Side-chain swaps in a minibinder for a phage head-tail adaptor

The starting design is an 85-residue minibinder that lays its first helix and first strand against a phage head-tail adaptor. All the structures and effects on binding here are computed predictions, not measurements.

Target: MPLIQTGNLNQRIKFVRDTTVKDEDGQVVPTSTTILTCWASVQTQRLNDIKTSIGTALEGTLTFIIRYQQKSELTNDMKVRWNGKTFEIITITKGEFAKDFTTIIAKEVSK

Starting binder: SNKEDLEKFRKAQHKALSEVMKVGSDFQFKYVAGKDGVLLIIFYRDKNGNPKAYAFIFDDKKGEVVDTFKNLTVKEAERLAKEFQ

A model of the two together, with the target as the first chain:
């Protein structure tokens, strides 16, 4: 049973897995498969005057928070699509004991 | 530093939000960089609609949470942020 209320999850995000396939001409082309679409809370981070290694690791990241119960298992090789942007997953933390929610830290991959 | 410390920070962040969700809603995270670590403040509204905060300090040299602050007022949380910074 999820502990997080629906009202806190007001953003729609997608988890995708990028891979490659060969087209009919034998060229290697990228493709993207949607693994899961779900509601999330998105927490942005802004750090000034970074002085520590943990602060550096967190710089430029977003935190996505989703319900624990999901139709598909999430893995670190996936990316998150949100607000027209793509994010590389850094870590996934599931509430294995409380089964309350899952937290994803991710960093935007584009320029 | 690196992946092991980030994983410990991630677990602490998850635990903090789990505690907040037991008593409140409308949460928002604020990260504050300090000399020796990072302070995470989770602002929320309690069940009466009052603004509150939950916070912890992750010490980068020790690679662990060294302080936790529950049921803070907004003023207390902002003071903590200024003192940590």

The binder's helix crosses the target's strands around Thr91, Thr93 and Phe101, while its strand makes backbone hydrogen bonds to target Asn8 and Gln43. Binder Phe9, Val38 and Phe58 gather around Ile54 on a target helix.

Step 1 is D36T, in a binder loop where Asp36 only grazes target Thr52. The prediction comes out about level. Threonine stays just as peripheral, and Asp36 is retained.

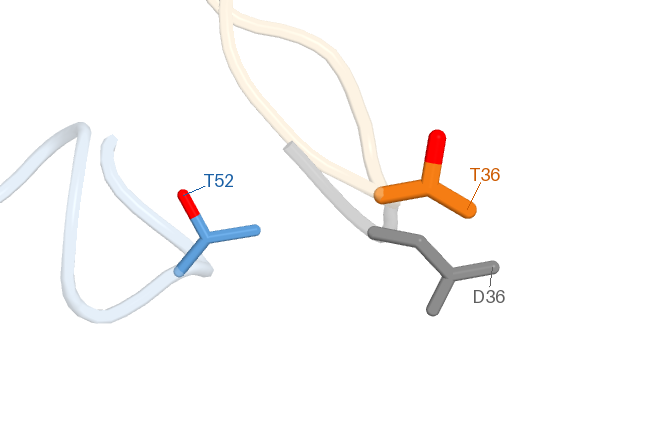
D36T beside target Thr52, with the old side chain gray, the new one orange and target residues blue. Here and below, any dashes link polar atoms that lie close in one sampled model; only those that persist from model to model count as bonds in the text.

Step 2 is S18A/D26F. On the helix, Ser18 hydrogen-bonds to target Asp100 and rests on Phe101; on the strand, Asp26 has a backbone hydrogen bond to target Asn8. The pair comes out ahead in the prediction and is carried forward. Ala18 keeps only the Phe101 contact. Phe26 keeps the backbone bond and covers target Ile4, Asn8, Ser41 and Ile65, largely taking over from binder Phe27. A ring probably suits this partly hydrophobic patch better than a carboxylate, though neither swap is tested alone.

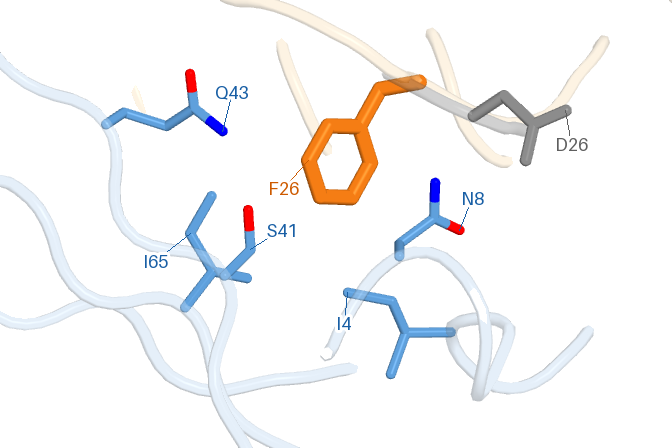
D26F with target Ile4, Asn8, Ser41, Gln43 and Ile65, the old binder overlaid on the new pose.

Step 3, D5L, changes an aspartate early in the helix that now hydrogen-bonds to target Ser53 and touches Ile54. The variant comes out ahead in the prediction, becoming the best design so far. Leu5 lies against both residues, and neither it nor binder Asn2 bonds to Ser53 any longer. Nonpolar packing beside Ile54 seems worth more than those bonds.

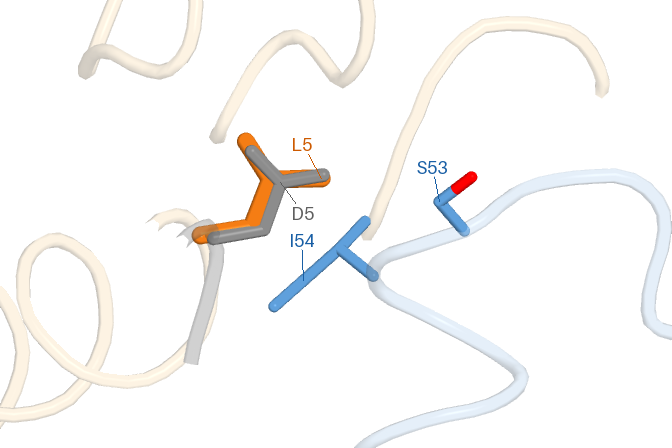
D5L next to target Ser53 and Ile54.

Step 4 combines two helix swaps, H14Y/A18L. His14 contacts target Thr93 and Phe101 and hydrogen-bonds to Asp100, while Ala18 also leans on Phe101. The prediction puts this pair behind, so it is dropped. The binder shifts, with Tyr14 on target Thr93, Leu18 scarcely reaching it, and neither on Phe101. Added bulk may be responsible, but the blame cannot be divided.

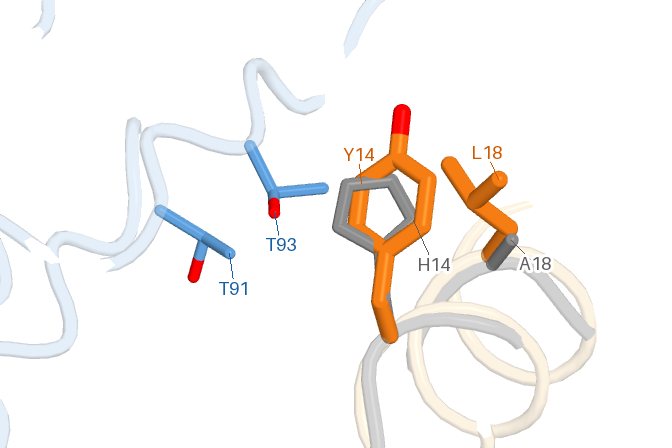
H14Y/A18L with target Thr91 and Thr93, the old binder overlaid on the new pose.

Step 5, A18I, changes only the alanine against target Phe101. It comes out far behind in the prediction, and Ala18 stays. Ile18 touches target Asp100 and Phe101, while binder Phe26 cedes target Asn8, Ser41 and Ile65 to its neighbor Phe27. Position 18 probably has little room, so a branched side chain disturbs the packing nearby.

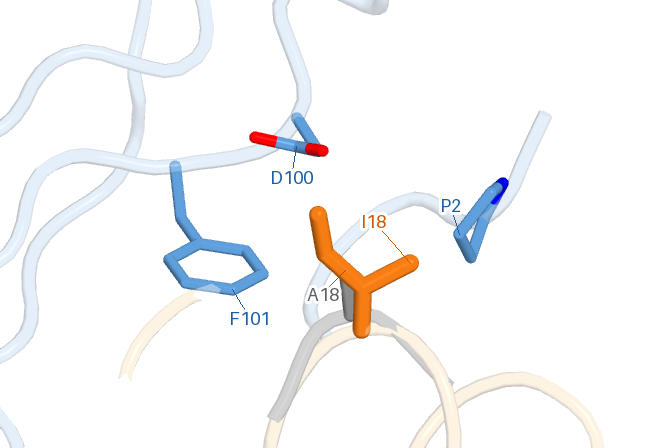
A18I with target Pro2, Asp100 and Phe101.

Step 6 is G37N, on the second strand, where Gly37 brushes target Thr52 and Ile54. The swap falls far behind in the prediction and is discarded. Asn37 is equally marginal, and binder Asn2 loses target Ala57. The contacts hardly explain so large a drop; perhaps the backbone needs glycine's flexibility.

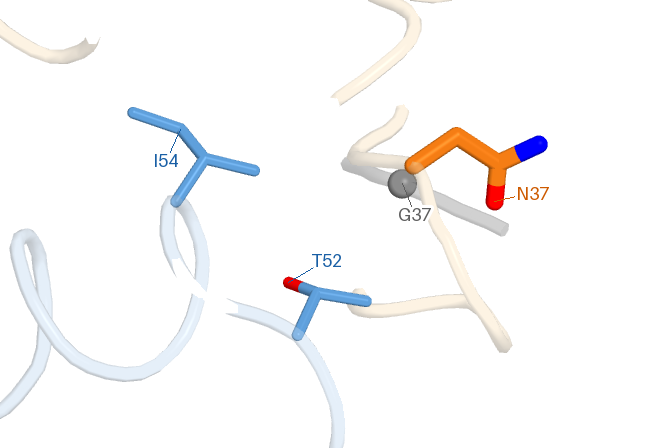
G37N near target Thr52 and Ile54.

Step 7 is L5M/L6V, changing helix leucines that sit on target Ser53 and Ile54 (Leu5) and Leu58 (Leu6). In the prediction this comes out far behind, so both leucines remain. Met5 and Val6 only skim target Ile54, with Val6 also near Ala57. Leucine's shape probably fills this surface better at one or both positions.

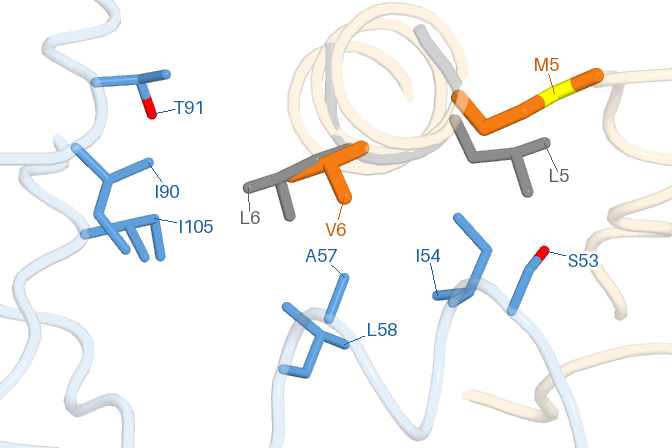
L5M/L6V with target Ser53, Ile54, Ala57, Leu58, Ile90, Thr91 and Ile105.

Step 8, R10N, replaces a mid-helix arginine that lies against target Thr91 and hydrogen-bonds to Thr93. It comes out far ahead in the prediction and is kept. Asn10 hydrogen-bonds to the target backbone at Thr91 and Thr103 and to the side chains of Thr93 and Thr103, and it touches Ile105. Binder His14 also gains bonds to the backbone of target Gly95 and Phe101. The short amide, both donor and acceptor, probably lets the helix settle snugly onto these threonine-rich strands.

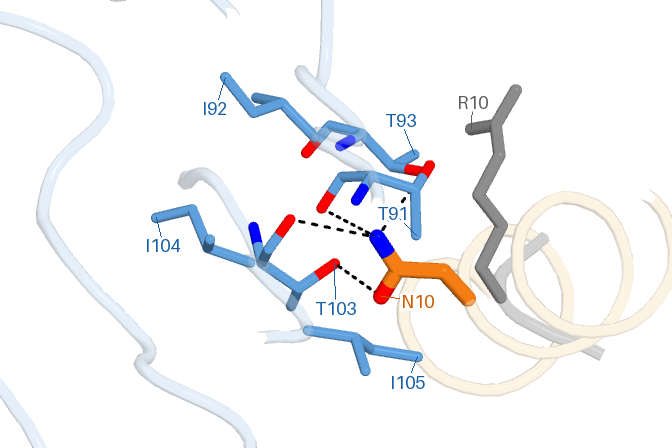
R10N with target Thr91, Ile92, Thr93, Thr103, Ile104 and Ile105.

Step 9 is S25N, at a first-strand serine hydrogen-bonded to target Asn8. The prediction is essentially unchanged, and Ser25 stays. Asn25 loses the bond and just grazes target Gln5, suggesting that the bond contributes little.

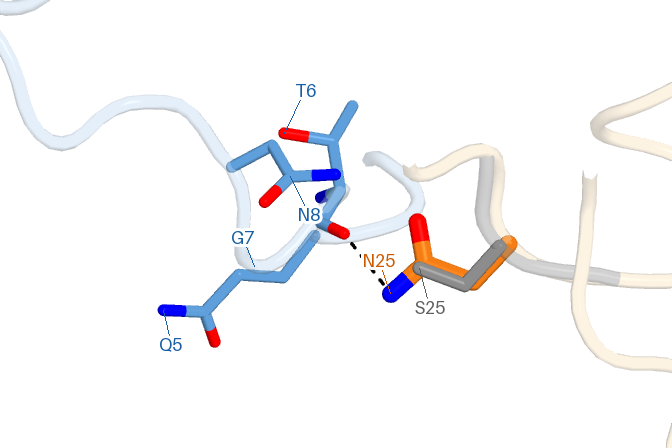
S25N with target Gln5, Thr6, Gly7 and Asn8.

Step 10, E7T, alters a helix glutamate that scarcely reaches target Thr91. It ties with the best design so far in the prediction and is not kept. Thr7 does hydrogen-bond to Thr91, but at the interface edge that may merely replace a bond to water.

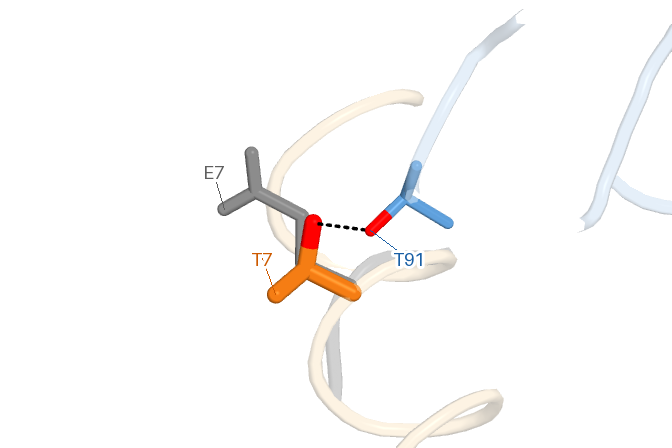
E7T beside target Thr91.

Step 11 is N10T/F26Y. Asn10 holds the network around target Thr91, Thr93 and Thr103, and Phe26 covers target Ile4, Asn8, Ser41 and Ile65. Together the swaps come out far behind in the prediction and are dropped. The binder cannot be placed reliably, so there are no contacts to show which swap is responsible.

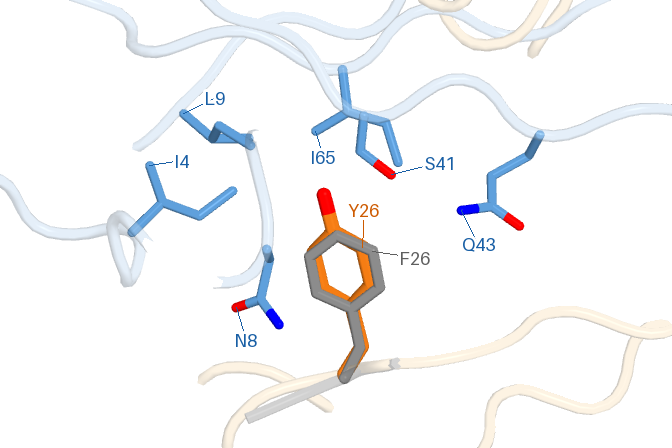
F26Y with target Ile4, Asn8, Leu9, Ser41, Gln43 and Ile65, the variant overlaid on the earlier pose.

Step 12 makes N10T alone, at the same asparagine among the target's threonines. It too lands far behind in the prediction, and Asn10 stays. The binder shifts, Thr10 finds no stable partner, and binder His14 loses its bonds to the target backbone. Threonine probably lacks the amide's reach and bonding pattern. This swap could account for the previous result, leaving the effect of F26Y unknown.

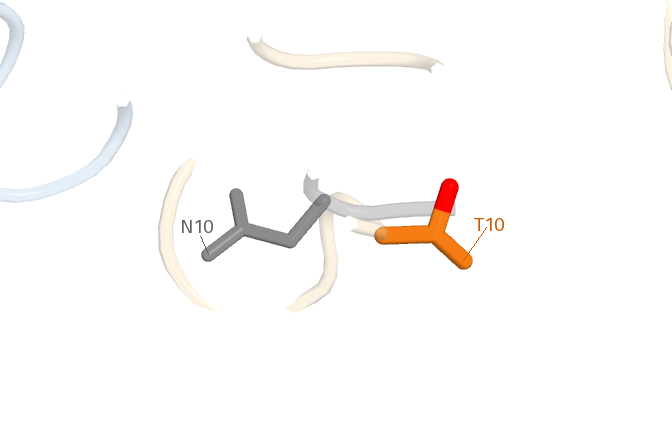
N10T, with the old binder overlaid on the new pose.

Step 13 is V32L/D36N, where strand residue Val32 lightly touches target Leu47 and loop residue Asp36 skims target Thr52. The pair comes out level in the prediction and is left out. Both replacements remain on the fringe, which likely explains the indifference.

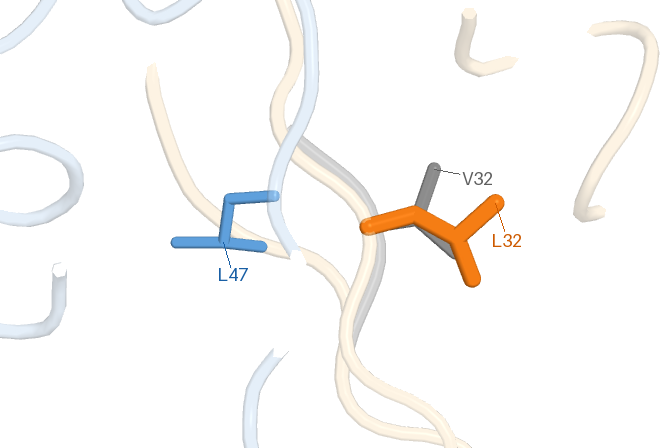
V32L beside target Leu47.

Step 14, H14F, swaps the helix histidine that contacts target Thr93, Lys94, Phe101 and Thr103 and bonds to the backbone of Gly95 and Phe101. The predicted result is about even, so His14 remains. Phe14 covers the same residues without hydrogen bonds, and its packing may compensate. Since this ring is tolerated, step 4 may have suffered from Leu18 or from tyrosine's hydroxyl.

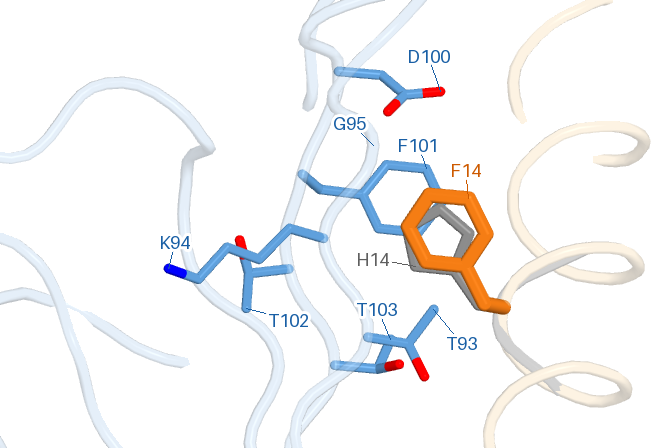
H14F with target Thr93, Lys94, Gly95, Asp100, Phe101, Thr102 and Thr103.

Step 15 is E7F, returning to the glutamate at the edge of target Thr91. It comes out far behind in the prediction and is set aside. No dependable pose emerges, so the cause is uncertain; a large, rigid ring may interfere with how the helix seats.

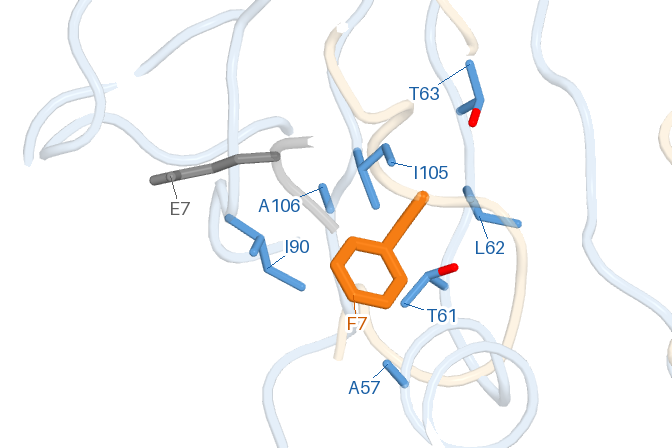
E7F with target Ala57, Thr61, Leu62, Thr63, Ile90, Ile105 and Ala106, the variant overlaid on the earlier pose.

Step 16 tries E7L at that same glancing contact with target Thr91. The prediction comes out level, and Glu7 stays. Leu7 also only brushes Thr91. With glutamate, threonine and leucine all tolerated, phenylalanine's problem is more likely size or shape than hydrophobicity.

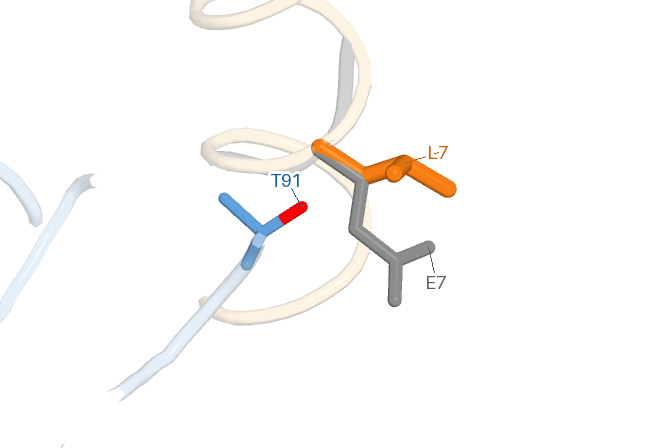
E7L beside target Thr91.

The best design overall carries D5L/R10N/S18A/D26F. It comes out far ahead of the start in the prediction, with a confidently modelled interface.

Final binder: SNKELLEKFNKAQHKALAEVMKVGSFFQFKYVAGKDGVLLIIFYRDKNGNPKAYAFIFDDKKGEVVDTFKNLTVKEAERLAKEFQ

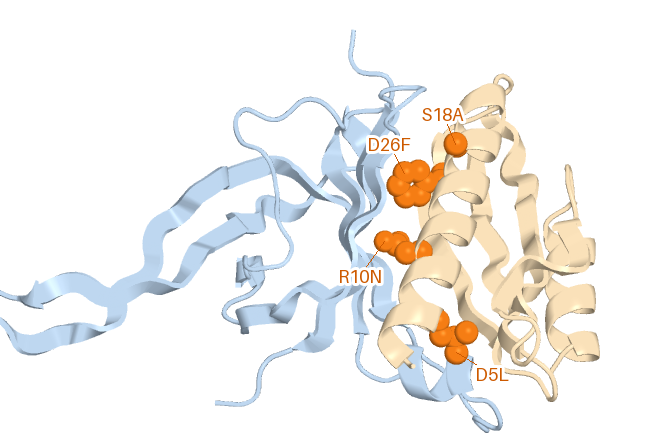
The final complex, with the target pale blue, the binder pale orange and the side chains changed by D5L/R10N/S18A/D26F as orange spheres.

For this target, the predictions favor a polar center between hydrophobic patches. At the center, binder position 10 wants asparagine to bond with target Thr91, Thr93 and Thr103, supported by histidine or phenylalanine at 14. On one side, binder Leu5 and Leu6 cover the target helix around Ile54 and Leu58, alongside the untested Phe9, Val38, Phe58 and Asp60. On the other, the favored combination is Phe26 over target Ile4 and Ile65 with a small Ala18 against target Phe101.

The predictions argue against arginine or threonine at binder position 10, bulky branched residues at 18, phenylalanine at 7, asparagine in place of Gly37, and trading the leucine pair for methionine and valine. The modest swaps tried at 25, 32 and 36 make little difference to predicted binding.